# Side-chain preferences of a minibinder against a Bacillota capsid protein

A helical binder that lies across strands and loops must fit a regular backbone to an irregular surface, covering nonpolar side chains without depriving nearby polar groups of partners. The site examined here, on a capsid protein from Bacillota, posed this problem with its mixture of aliphatic, aromatic, amide and charged residues.

The target sequence, which may represent a single domain, was: MRLPQVDPKLCNQSVHIELVTGETDNWDKPITKPYDVEKCVVQPQTIYSGDNNNRAIVANAVVFLYAGITTPIPKLDRDKVGSVLIFEDKRYTITKIVDNRNPYSNELWSYELEAL

The starting minibinder, of 86 residues, was: GVQGFLAAQRKVAEDFEAEIRRAAAGGATDGELLPIYLASMPRLYRQFVYNVNNAESEEDAEKVYEDFVEQSEAMQEVFEAVMAAR

Computed backbone of the complex, before any changes:
């Protein structure tokens, strides 16, 4: 079943991701794999959760990666939380990864990366 | 039921329209409007996935799918209209 996707012409931003591998070097620094992710979208505004009287900051940026548009798309399972995201010379830590899959094929439709 | 599923999908599209028209009326830039649209599409998508996985019949699942396509198109039309008015 074919599912609607966003217009590729709308996806013109880029981010750099230092993706954690789960390993550390001799200095206990995380070993990362770099990706220059192109054709994505960045929402660089503070995102809140909770009710009007008890709001907490959950993100300072959200990055949208769309299958078939964004390239490359690294595999972003839950153990990649803690990876570094760089946009416009600002450094963020990825705190939540939303994985949106096609319910018919189980193929990726999009990622949303919440970052602080 | 299926009518609740359809209502939930339509609410995503309605909330998007209200949000993006309010932002445009308040002088939001192209850079502020685009993320509103692109954040709303995954929300509609997730509602659709929830609905189709919980549909009680193939007939209901087809109604959910058809509505998802319709709401996706409606949201795109609203976004294009807002951008064209600039």
């Amino acid at each position: 079943m074919r599912l609607p996707q966003v217009d590729p012409k709308l996806c013109n931003q880029s981010v750099h991701i230092e993706l954690v591998t789960g390993e550390t070097d001799n200095w206990d620094k995380p070993i990362t794999k770099p990706y220059d992710v192109e054709k994505c979208v960045v929402q660089p505004q503070t995102i809140y959760s909770g009710d009007n009287n008890n709001r907490a900051i959950v993100a300072n940026a959200v990055v949208f990666l769309y299958a078939g548009i964004t390239t490359p798309i690294p595999k972003l399972d839950r153990d990649k939380v803690g990876s570094v995201l760089i946009f416009e010379d600002k450094r963020y830590t990825i705190t939540k990864i939303v994985d949106n899959r096609n319910p018919y094929s189980n193929e990726l439709w999009s990622y949303e990366l919440e970052a602080l | 039921g299926v009518q609740g599923f359809l209502a939930a999908q339509r609410k995503v599209a309605e909330d998007f329209e209200a949000e993006i028209r309010r932002a445009a009326a308040g002088g939001a830039t192209d850079g502020e409007l685009l993320p509103i649209y692109l954040a709303s599409m995954p929300r509609l998508y997730r509602q659709f996935v929830y609905n189709v996985n919980n549909a009680e019949s193939e007939e209901d699942a087809e109604k959910v799918y058809e509505d998802f396509v319709e709401q996706s198109e409606a949201m795109q039309e609203v976004f294009e209209a807002v951008m064209a008015a600039r």

Each step compared a single substitution with the parent sequence, meaning the best design up to that point. All structures and binding effects were predicted by computation, and none was measured experimentally.

## Contacts along the second and third helices

The first step changed binder phenylalanine 68 to tyrosine, where the ring had rested against target Pro4. Predicted affinity was essentially unchanged, and phenylalanine was retained. Tyrosine also lay against Pro4, its hydroxyl apparently adding nothing, while binder Arg46 lost its hydrogen bond to target Asn100.

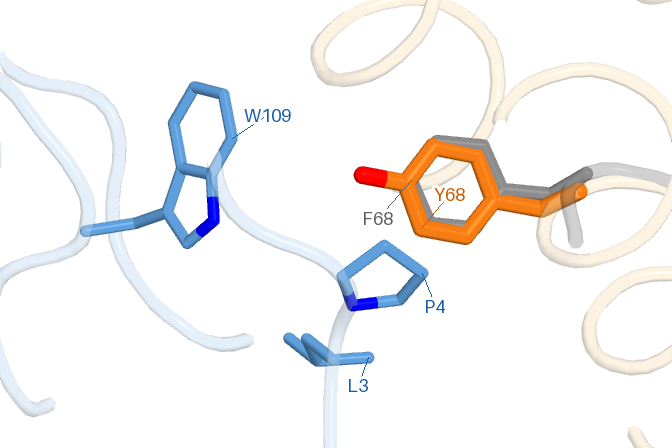
Phenylalanine 68 to tyrosine is shown beside target Leu3, Pro4 and Trp109, with the old side chain gray, the new one orange and target residues blue. Dashes in these pictures mark polar contacts in a single prediction; the text goes by what most predictions agree on, which may be fewer bonds.

Binder Arg46 formed a salt bridge with target Glu112 in addition to that hydrogen bond. Changing arginine 46 to glutamine left the design about as likely to bind, by the model, so the parent sequence stood. Glutamine hydrogen-bonded to both partners and packed against Asn100, suggesting that a neutral polar group could replace the charge.

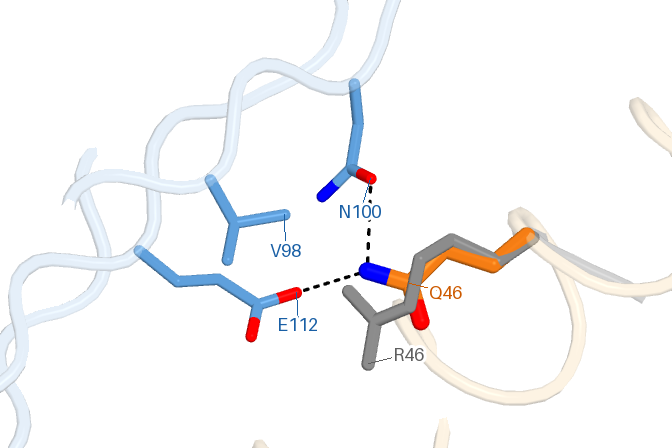
Arginine 46 to glutamine is shown with target Val98, Asn100 and Glu112.

The substitution of tyrosine 45 to glycine removed a binder ring that contacted target Leu3, Asn100, Arg101 and Trp109 and hydrogen-bonded to the backbone of Arg101 and Asn102. Predicted affinity hardly moved, and tyrosine stayed. Glycine only grazed Trp109, but binder Phe68 gained contact with that residue, perhaps compensating in part.

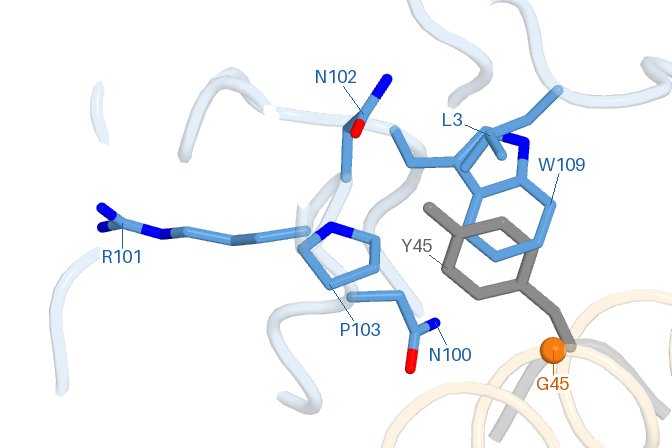
Tyrosine 45 to glycine is shown among target Leu3, Asn100, Arg101, Asn102 and Trp109.

In the binder's third helix, phenylalanine 79 to tryptophan enlarged a ring that lay on target Leu10. The model rated binding about equally likely, and the substitution was set aside. Tryptophan scarcely reached Leu10, so its size seemed to buy no local packing, although binder Met41 gained contact with target Trp109.

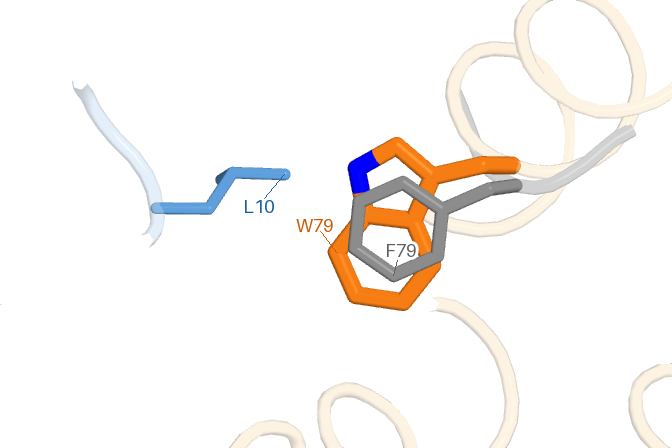
Phenylalanine 79 to tryptophan is shown next to target Leu10.

## The second helix against the target strands

The next step changed binder proline 35 to tyrosine, at a position that had touched target Gln43. Predicted affinity increased greatly, and Tyr35 entered the parent sequence. Its ring reached target Ile47, Val62 and Phe64 as well as Gln43. Binder Leu38 also gained Phe64, while losing target Leu10 and a backbone hydrogen bond to target Tyr66. The added packing was not necessarily the cause: proline lacks the amide hydrogen used in helical bonding, and its removal may itself have helped.

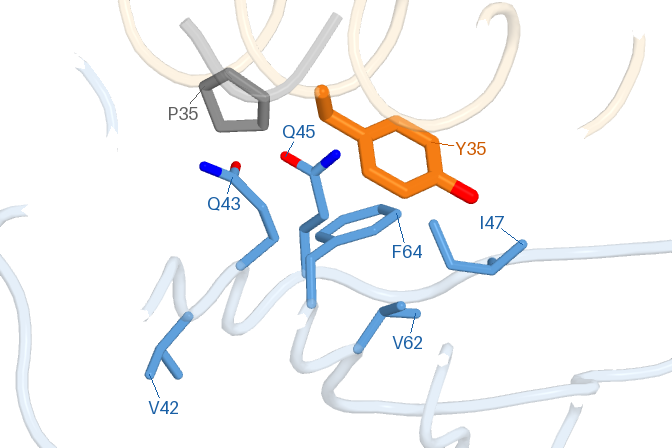
Proline 35 to tyrosine is shown with target Gln43, Ile47, Val62 and Phe64.

Binder Leu38 now sat against target Val41 and Phe64. With the substitution of leucine 38 to arginine, the design was far less likely to bind, by the model, and leucine was kept. Arginine touched target Leu10 and Val41 and hydrogen-bonded to the Leu10 backbone, but left Phe64, while binder Tyr35 lost target Ile47. The new bond probably could not repay the cost of placing a charge among nonpolar groups.

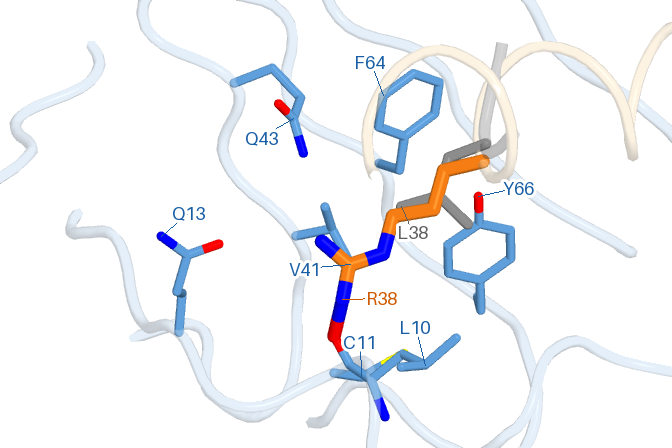
Leucine 38 to arginine is shown among target Leu10, Val41, Phe64 and Tyr66.

Tyrosine 45 to histidine put a smaller ring where the binder met target Leu3, Asn100, Arg101, Asn102 and Trp109. Predicted affinity increased, and His45 was carried forward. Histidine preserved the packing against Asn100 and Trp109 and the bond to the Arg101 backbone, while binder Phe68 took up contact with Leu3. These contacts did not clearly explain the gain.

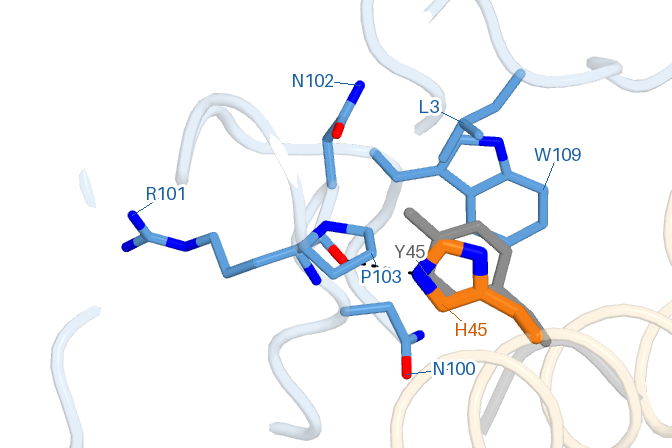
Tyrosine 45 to histidine is shown with target Leu3, Asn100, Arg101 and Trp109.

Binder Ala39 lay at the limit of contact with target Phe64. Changing alanine 39 to lysine made no appreciable difference to predicted affinity, and alanine remained. Lysine was similarly marginal, presumably leaving its charge in solvent.

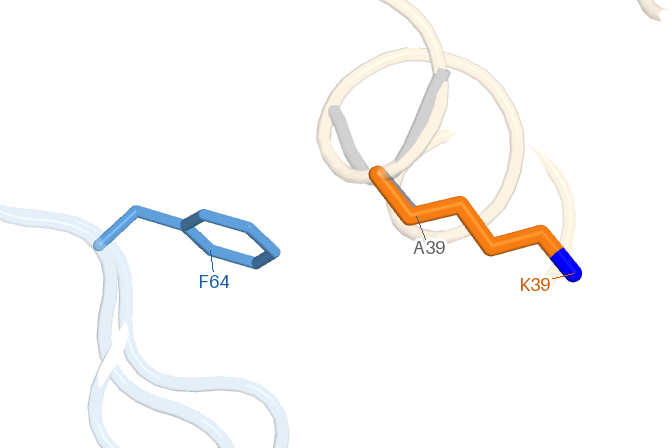
Alanine 39 to lysine is shown near target Phe64.

Early in the binder's second helix, glycine 31 to threonine added a side chain at a position that only brushed target Gln43. By the model, this variant was no more or less likely to bind, and it was not adopted. Threonine skirted target Gln43 and Gln45, probably too loosely to matter.

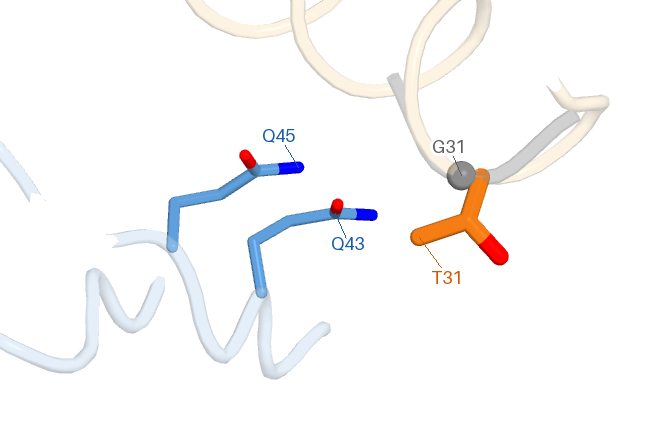
Glycine 31 to threonine is shown beside target Gln43 and Gln45.

## Around target Trp109 and the neighbouring loop

Proline 42 to glycine removed a ring in the middle of the binder's second helix that had pressed against target Trp109 and Glu112. A large increase in predicted affinity followed, and Gly42 joined the parent sequence. Glycine made only glancing contact with target Asn100 and Glu112, but binder Leu34, Leu38 and Arg46 gained packing against target Val41, Tyr66 and Val98, respectively. Relief of proline's bulk or backbone constraint may have let the helix settle more closely.

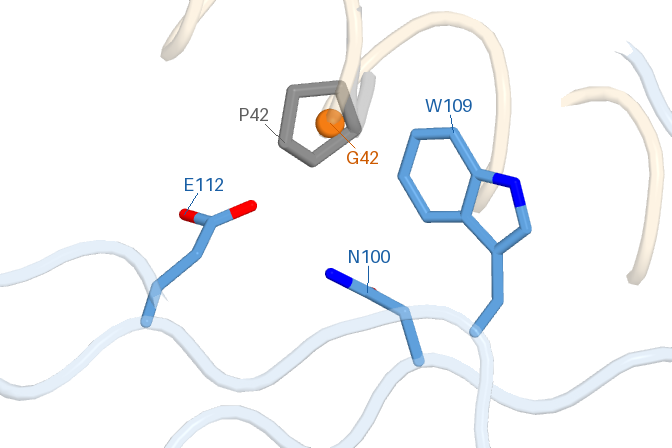
Proline 42 to glycine is shown with target Asn100, Trp109 and Glu112.

Further along, binder Asn53 scarcely met target Pro103. The substitution of asparagine 53 to aspartate left predicted affinity about level and was not retained. Aspartate was just as peripheral, which probably gave its charge little influence.

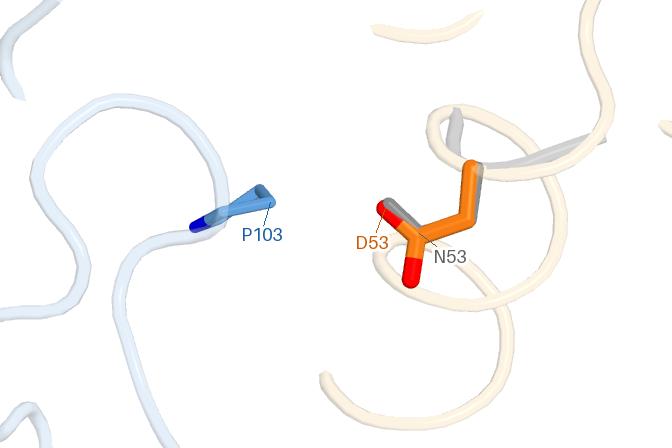
Asparagine 53 to aspartate is shown near target Pro103.

Histidine 45 to isoleucine replaced the binder ring that lay against target Asn100 and Trp109 and bonded to the Arg101 backbone. Binding was about as likely as before, by the model, and histidine stayed. Isoleucine kept the packing without the hydrogen bond, suggesting that the bond was dispensable.

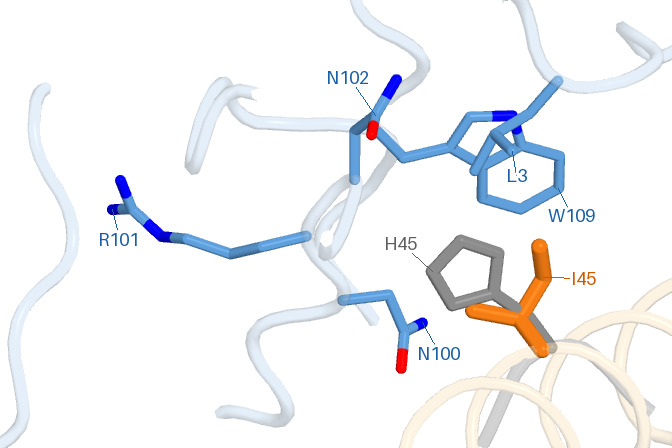
Histidine 45 to isoleucine is shown among target Asn100, Arg101 and Trp109.

## The surface around target Phe64

In this parent sequence, binder Leu38 nestled among target Val6, Val41, Phe64 and Tyr66. On changing leucine 38 to glutamate, predicted affinity decreased, so leucine was retained. Glutamate still contacted Val41, Phe64 and Tyr66 and added a hydrogen bond to Tyr66, but lost Val6. As with arginine, the likely penalty was the removal of a charged group from water.

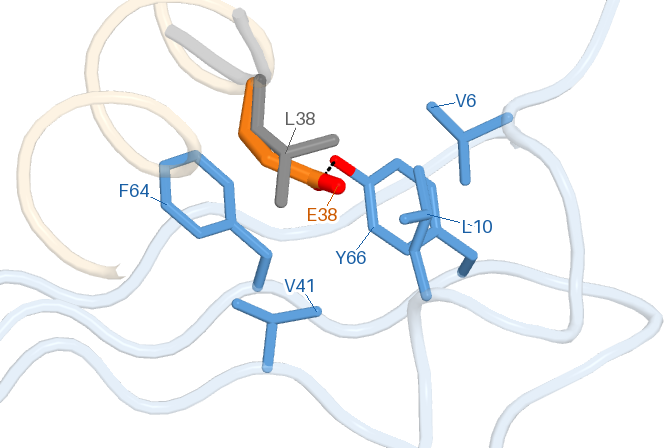
Leucine 38 to glutamate is shown with target Val6, Val41, Phe64 and Tyr66.

Tyrosine 35 to alanine cut back a binder side chain that now spanned target Gln45, Ile47, Val62 and Phe64. Predicted affinity held roughly steady, and the parent sequence kept tyrosine. Alanine touched only target Gln43, while binder Ala39 gained contact with Phe64. Although the background had changed, this suggested that the earlier gain at position 35 owed more to losing proline than to adding an aromatic ring.

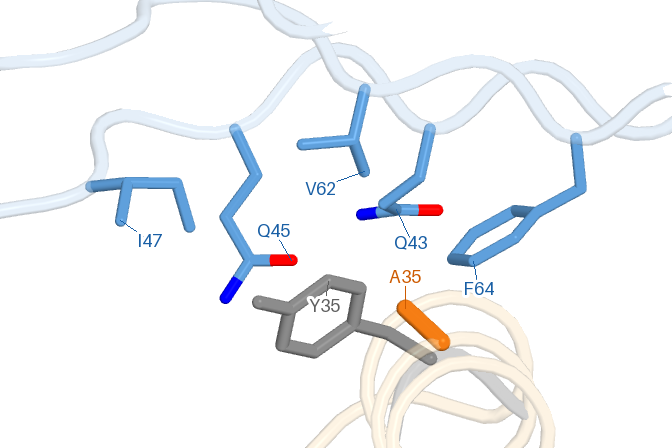
Tyrosine 35 to alanine is shown with target Gln43, Gln45, Ile47, Val62 and Phe64.

## The backbone of target Arg101

Histidine 45 to phenylalanine exchanged the binder's polar ring, which bonded to the target Arg101 backbone and contacted Asn100 and Trp109, for a nonpolar one. The model found the variant about equally likely to bind, and histidine remained. Phenylalanine contacted target Leu3, Asn100, Arg101 and Trp109 without the hydrogen bond. Binder Phe68 lost Leu3, so packing may simply have been redistributed.

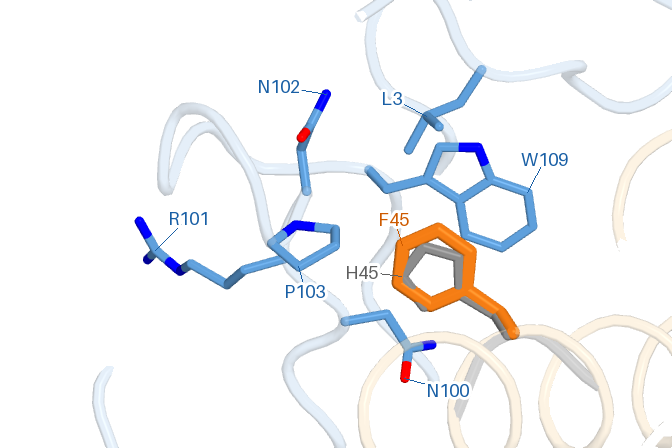
Histidine 45 to phenylalanine is shown beside target Leu3, Asn100, Arg101 and Trp109.

Histidine 45 to glutamate placed an acid where the same binder ring had engaged target Asn100, Arg101 and Trp109. Predicted affinity was again little altered, and the parent sequence stood. Glutamate retained only the Trp109 contact, implying that binding in the model depended little on specific interactions at this position.

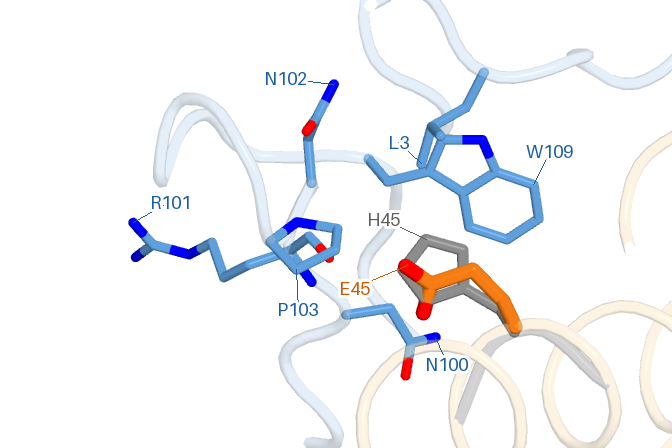
Histidine 45 to glutamate is shown with target Asn100, Arg101 and Trp109.

## The interface as a whole

The best design combined proline 35 to tyrosine, proline 42 to glycine and tyrosine 45 to histidine. By the model, it was far more likely to bind than the starting design, and its interface was predicted with confidence.

Its sequence was: GVQGFLAAQRKVAEDFEAEIRRAAAGGATDGELLYIYLASMGRLHRQFVYNVNNAESEEDAEKVYEDFVEQSEAMQEVFEAVMAAR

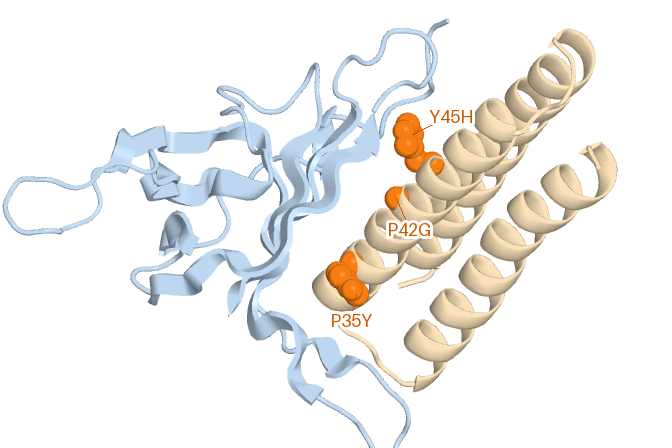
The whole final complex is shown with the target pale blue, the binder pale orange and the side chains that differ from the start as orange spheres.

The predictions favored a second helix free of proline at binder positions 35 and 42. Tyrosine and alanine served similarly at 35, whereas glycine was the only replacement tried at 42, leaving open whether small size mattered there. The clearest side-chain preference was for leucine at 38, facing target Val6, Val41, Phe64 and Tyr66, where charge of either sign was disfavored. Histidine outperformed tyrosine at binder position 45, but isoleucine, phenylalanine and glutamate did about as well as histidine. Position 46 accepted arginine or glutamine as a polar partner for target Asn100 and Glu112.

The remaining modelled interface was largely nonpolar and mostly untested. Binder Leu34, Tyr37 and Phe79 covered target Leu10, binder Phe48, Val49 and Val52 met the target loop at Pro103 and Tyr104, and binder Tyr65, Phe68, Val69 and Ser72 held the target's amino-terminal segment. Larger rings at 68 and 79 brought no predicted benefit, nor did peripheral substitutions at 31, 39 and 53. Overall, the predictions favored preserving this nonpolar face while avoiding proline in the contacting helix and charge at position 38.